Engineer: Which surface of the target does this nanobody cover?

Analyst: A largely hydrophobic patch of helix and strand, edged with charged residues, on hypoxanthine phosphoribosyltransferase from the Terrabacteria group. Every structure and outcome here is computed, and none is measured.

Engineer: The target sequence is: MPFAHPAEQRLAELFDSYGIRWEYEPTTFVLATDAEGRPTSAFTPDFYLPDFDLYVELTTLRQPLVTRKHRKLRALAALRPDVRVKMLYRRDVERLAAKYGLGSLVA

The starting nanobody, numbered sequentially rather than by an antibody scheme, is: QLQLVESGGGLVQAGGSMRLSCAASGSVADYLMGWHRQAPGKQRELVAAILLSLELYDDSVKGRFTISRDNTKNTVYLQMNSLKVEDTAVYYCARITYVRGRPYTYWGQGTQVTVSS

The predicted pose of the binder on its target:
């Protein structure tokens, strides 16, 4: 699985363990377009959970990208109030996965 | 040995509310905790689960049920509002723990919820 970050793989493994079906980055939401209709802002959540109609996004709180991501989430909520997105912190997922012995071995 | 003890079940009229509690003998904070139910003649089904800040609900209970936990009391709750006769079931608390990558599910004994019309 070509995950962008180890924490995403850990979360996928946790979902698998609980029998929670998931799809990795299946949907990109267009948030803004230019005068020609070309996308200028978009958001692709990390996971979709089809049994719960829920998108999940992993984040760190330590980068300026968190502020930009927050802006995108507000824009998405305004455009698509039917779409639910929940944020999880990478550190929390990694801590939980390490407790369960999933995925990561440090030599 | 982990113990999960459900309480708060009983008889309630349709449209009523009930709160189930699941007291754990160990931590609930860093685990997937869930409520499942089993009606007569049916398979046990997931009702709600909580993992970190993520709350998951079966479609049949969305907007009516709320899962929560109190980590200082090692207790998980299921607040059930607008109860329907079809919510009648034995409700089970569950905790999934992993030991070296292998899942172990711990179940409580269950608490009966009966919704009368």
């Amino acid at each position: 699985m070509p995950f962008a970050h180890p924490a995403e793989q850990r979360l996928a493994e946790l979902f698998d363990s609980y029998g929670i079906r998931w799809e990795y980055e299946p949907t990109t939401f267009v948030l803004a377009t230019d005068a020609e209709g070309r996308p200028t802002s978009a958001f692709t959540p990390d996971f979709y959970l089809p049994d719960f109609d829920l998108y999940v996004e992993l984040t760190t709180l330590r980068q300026p990208l968190v502020t930009r991501k927050h802006r995108k989430l507000r824009a998405l909520a305004a455009l698509r109030p039917d779409v639910r997105v929940k944020m999880l912190y990478r550190r929390d997922v990694e801590r939980l996965a390490a407790k369960y012995g999933l995925g990561s071995l440090v030599a | 040995q982990l113990q999960l003890v459900e309480s708060g079940g009983g008889l309630v009229q349709a449209g009523g509310s009930m709160r189930l509690s699941c007291a754990a003998s160990g931590s609930v904070a860093d685990y997937l905790m869930g409520w499942h139910r089993q009606a007569p003649g049916k398979q046990r089904e997931l009702v709600a689960a909580i993992l970190l800040s993520l709350e998951l609900y079966d479609d049949s209970v969305k907007g009516r049920f709320t899962i929560s936990r109190d980590n200082t009391k090692n207790t998980v709750y299921l607040q059930m509002n607008s109860l329907k006769v079809e919510d009648t079931a034995v409700y089970y608390c569950a905790r999934i723990t992993y030991v070296r990558g292998r899942p172990y599910t711990y179940w409580g004994q269950g608490t009966q919820v009966t919704v009368s019309s």

Does the first step, L to I at position 54 in CDR2, weaken or strengthen its grip?

Analyst: It weakens the predicted grip. Leucine lies against target F15, V56, K86 and L88, while isoleucine keeps only V56 and L88. Branching nearer the backbone probably fits less well. The start remains the parent sequence, the best design so far.

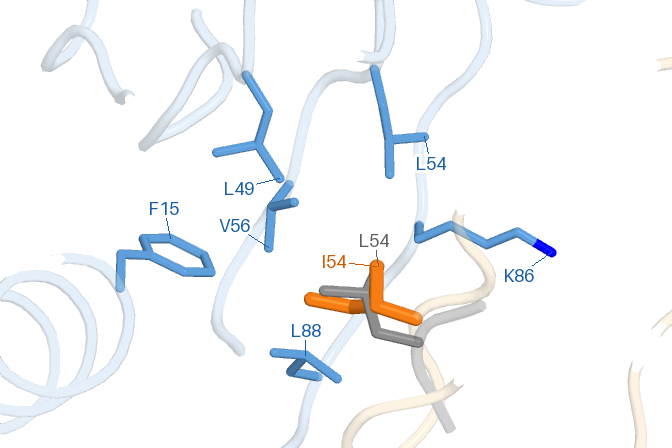
L to I at position 54, old side chain gray and new orange, with target F15, V56, K86 and L88 in blue. Only one of the repeated predictions is pictured each time, with dashes for its possible hydrogen bonds; the text goes by what most predictions agree on, which may be fewer bonds.

Engineer: How does L to K at position 54, with T to H at 97 in CDR3, compare with the parent sequence?

Analyst: It is predicted to underperform badly. No reliable pose emerges. T97 only grazes target Y100, so I suspect the charge replacing a well-packed leucine, but the edits are not separated.

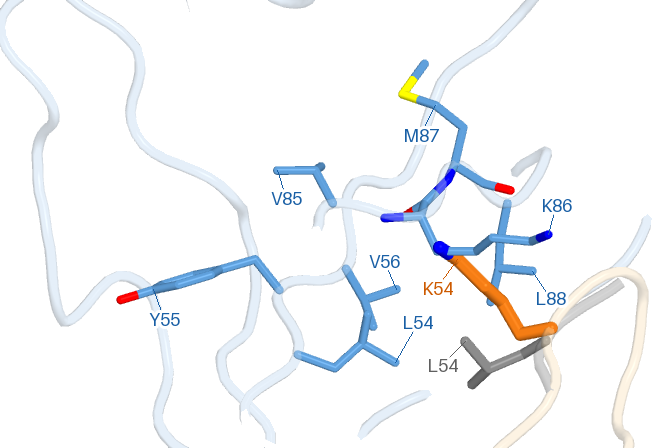
L to K at position 54, overlaid on the earlier pose, with target V56, K86 and L88.

Engineer: Does S to W at position 53 in CDR2 tend to improve or spoil binding?

Analyst: It spoils predicted binding severely. Serine just brushes target M87 and L88, and the tryptophan variant has no dependable placement. There may be little room beside that strand.

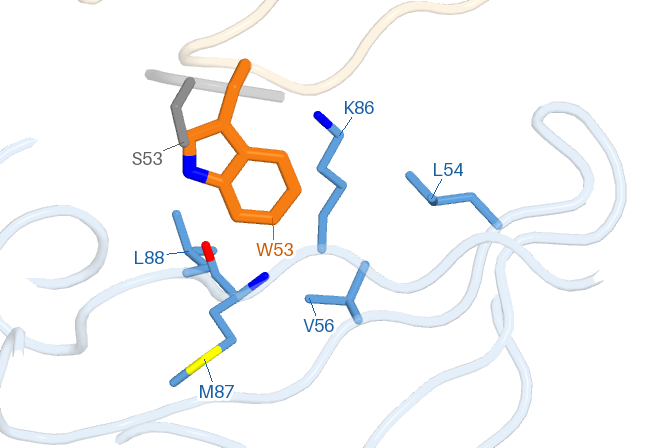
S to W at position 53, with target K86, M87 and L88.

Engineer: What happens to the grip with L to F at position 52 in CDR2 and R to T at 100 in CDR3?

Analyst: The modelled grip weakens. Phenylalanine meets the same target residues as leucine, L88, D92, V93 and L96, and binder position 100 makes no lasting contact either way. Binder D30 loses its backbone hydrogen bond to target Y100, but the cause is unclear.

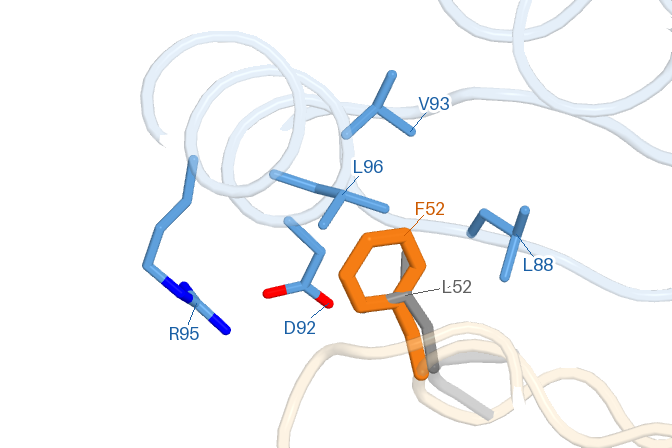
L to F at position 52, with target L88, D92, V93 and L96.

Engineer: Evaluate L to I at position 32 in CDR1.

Analyst: It probably matches the parent sequence, which stays. Isoleucine keeps target Y18 and adds packing and a backbone hydrogen bond to target Y100. Binder D30 and Y31 lose hydrogen bonds, perhaps cancelling the gain.

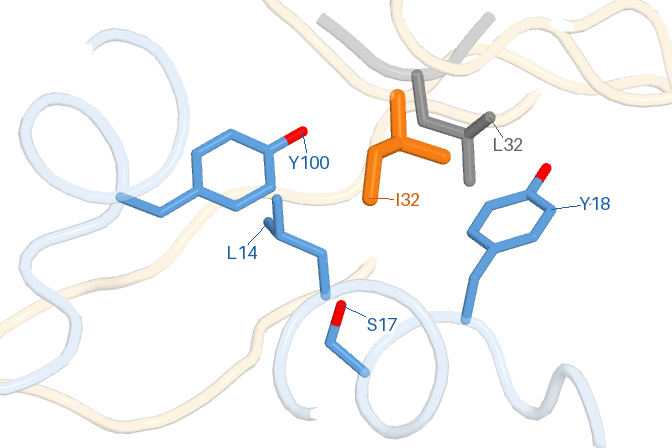
L to I at position 32, with target Y18 and Y100.

Engineer: Do L to Y at position 54, D to S at 58 and Y to K at 98 together improve binding or spoil it?

Analyst: They are predicted to spoil it greatly. No trustworthy pose remains. Binder D58 only skims target F52, but the step also replaces the packed L54 and CDR3's Y98, which rests on target S17, Y18 and Y100. Either loss could matter.

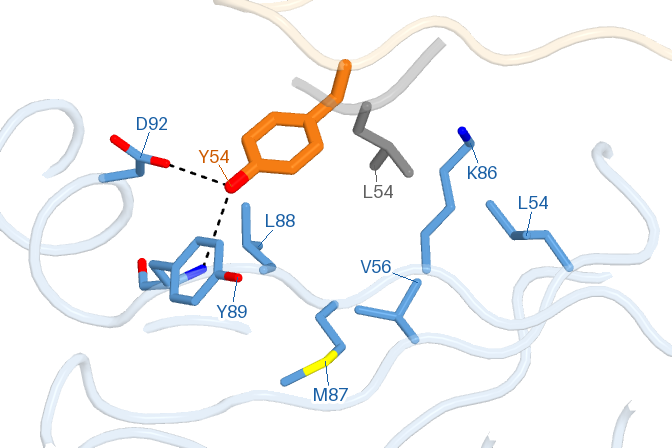
L to Y at position 54, with target V56, K86 and L88.

Engineer: Does L to Y at position 56 in CDR2 tighten or loosen the grip?

Analyst: It loosens the predicted grip sharply. Leucine leans on target F52, whereas the variant finds no convincing pose. A larger ring with a hydroxyl may not fit there.

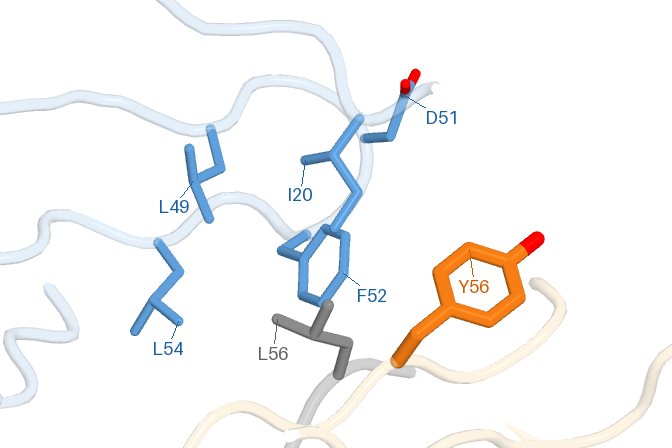
L to Y at position 56, with target I20, L49 and F52.

Engineer: Evaluate L to M at position 32, S to W at 53 and Y to E at 98.

Analyst: The combination is expected to fall far below the parent sequence. Its placement is unresolved. Binder L32 and Y98 both contact target Y18 in the parent, but W53 is already very damaging alone, so this says little about the other edits.

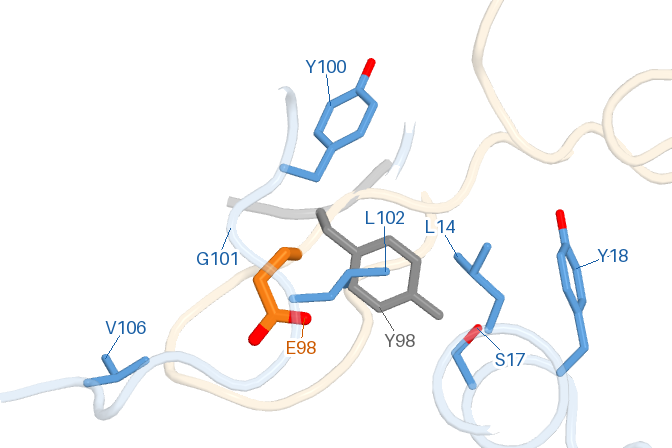
Y to E at position 98, with target S17, Y18 and Y100.

Engineer: Does S to F at position 53 help or harm binding?

Analyst: It greatly harms computed binding. Serine's light touch on target M87 and L88 again gives way to an uncertain pose, suggesting that large rings crowd this spot.

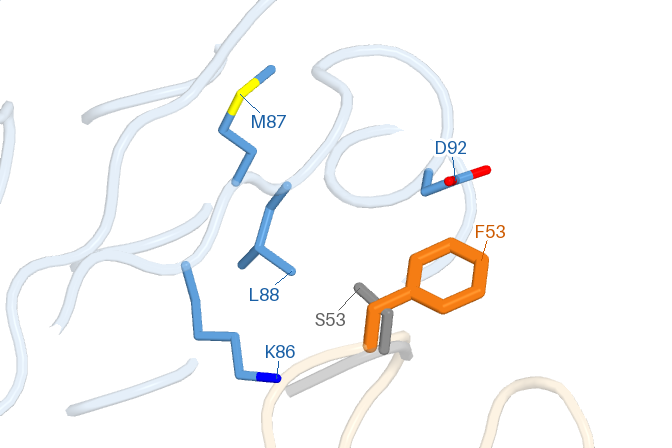
S to F at position 53, with target M87, L88 and D92.

Engineer: Does G to N at position 101 in CDR3 weaken or strengthen the grip?

Analyst: Neither, the predicted grip is essentially unchanged, and the parent sequence stays. Glycine grazes target Y100 and G101, and asparagine only the latter. Binder Y31 loses its hydrogen bond to target K99 at no evident cost.

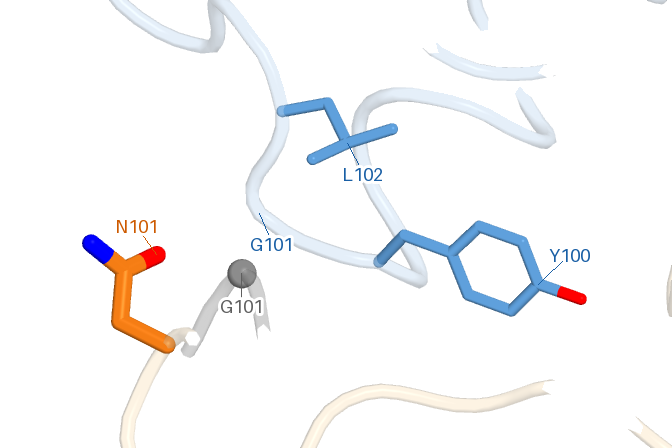
G to N at binder position 101, with target Y100, G101 and L102.

Engineer: How do Y to L at position 31 in CDR1 and I to S at 96 in CDR3 compare?

Analyst: They probably outperform the parent sequence, and both carry forward. L31 keeps target Y100 but gives up tyrosine's packing and hydrogen bond with K99. S96, like isoleucine, touches target Y18. Binder D30 loses its salt bridge to target R95 and its backbone bond to Y100, so the contacts do not explain the gain.

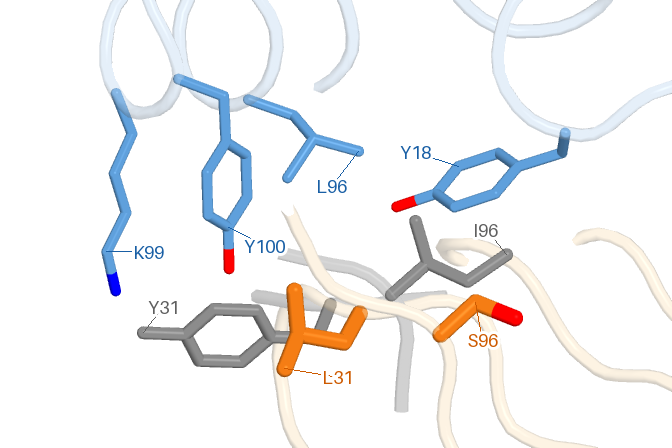
Y to L at position 31 and I to S at 96, with target Y18, K99 and Y100.

Engineer: Does L to G at position 51 in CDR2 improve or spoil binding?

Analyst: It tends to spoil predicted binding. Leucine now only brushes target L96, and glycine makes no stable contact. Binder L52 also loses target D92, and binder L54 loses target V56, so the flexible glycine may unsettle the loop.

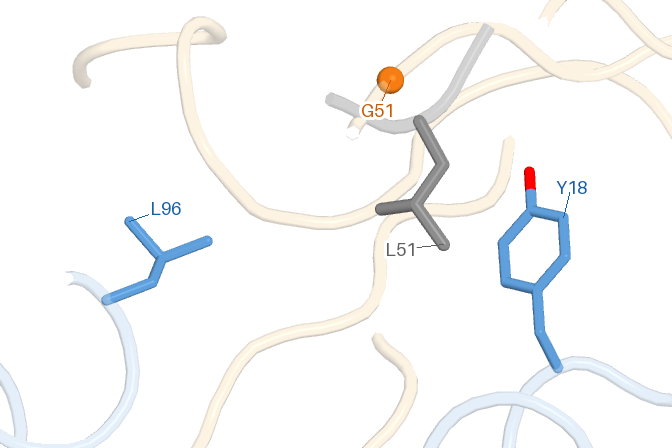
L to G at position 51, with target Y18 and L96.

Engineer: What does Y to F at position 98 do to the grip?

Analyst: It strengthens the modelled grip, giving a new parent sequence. Tyrosine lies against target Y100, whereas phenylalanine meets target R10, L14 and A97. Shedding the hydroxyl may let the ring settle against more nonpolar surface.

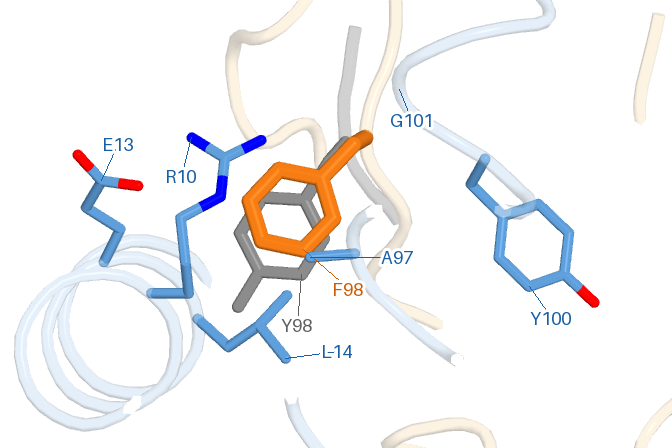
Y to F at position 98, the old binder overlaid on the new pose, with target R10, L14, A97 and Y100.

Engineer: Evaluate D to G at position 30 in CDR1.

Analyst: It probably matches the parent sequence and is not kept. Either residue merely skims target L96, and the salt bridge is already gone, so there seems little to lose.

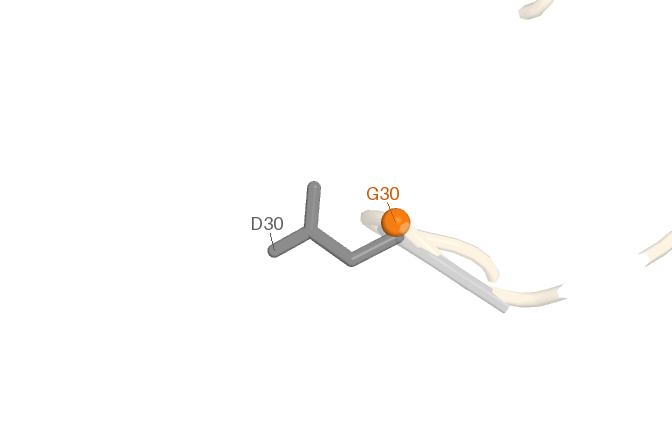
D to G at position 30, with no target residue near enough to draw.

Engineer: Do S to T at position 53, F to D at 98 and Y to H at 104 in CDR3 improve or spoil binding?

Analyst: They improve predicted binding, and all carry forward. T53 gains a backbone hydrogen bond to target K86. D98 trades the ring's contacts for a salt bridge with target R10 and packing against Y100. Position 104 grazes target S17 before and after. The new polar pairings plausibly help, but packing shifts elsewhere too, and no edit is isolated.

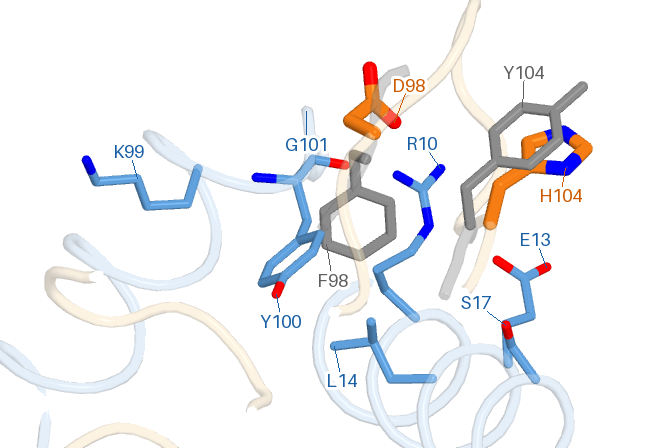
F to D at position 98 and Y to H at 104, with target R10, S17 and Y100.

Engineer: Does L to V at position 54 weaken or strengthen the grip?

Analyst: It weakens the predicted grip greatly, so leucine stays. Valine keeps target K86 and picks up L88 but loses F15 and V56, while binder T53 loses its backbone bond. Like isoleucine, it branches early and seems unable to reach target F15.

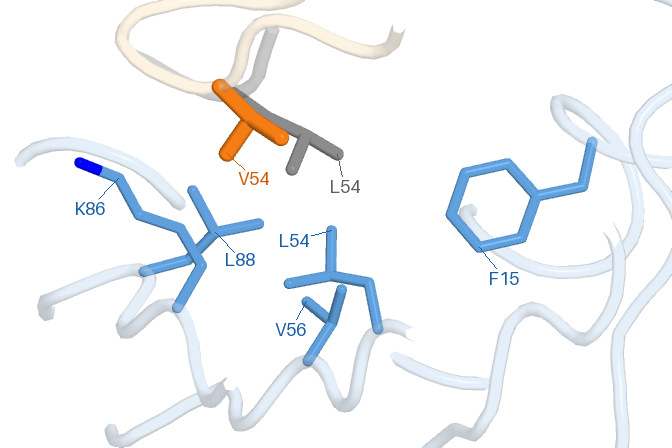
L to V at position 54, with target F15, V56, K86 and L88.

Engineer: Which variant ranks highest overall?

Analyst: The one carrying L31, T53, S96, D98 and H104, predicted to bind far better than the start, with a confidently modelled interface: QLQLVESGGGLVQAGGSMRLSCAASGSVADLLMGWHRQAPGKQRELVAAILLTLELYDDSVKGRFTISRDNTKNTVYLQMNSLKVEDTAVYYCARSTDVRGRPHTYWGQGTQVTVSS

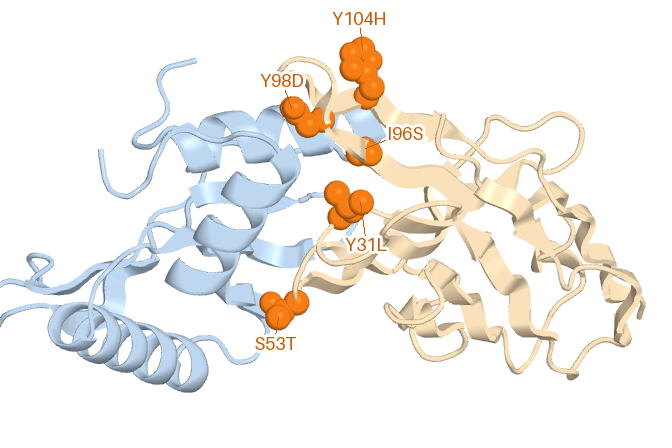
The final complex, target pale blue and binder pale orange, with side chains that differ from the start as orange spheres.

Engineer: What does this target want from a binder?

Analyst: The predictions favor leucines in CDR2: L54 against target F15 and V56, L56 against target I20, L49 and F52, and L51 and probably L52 against target L96. They favor a small residue at binder position 53, beside the target strand. At binder position 98, phenylalanine beats tyrosine, and aspartate paired with target R10 belongs to the best combination. Binder L31 and L32 cover target K99, Y100 and Y18, while binder positions 30 and 101 tolerate the edits tried. The predictions argue against large rings at 53, tyrosine at 56, glycine at 51, and even conservative replacements for leucine at 54.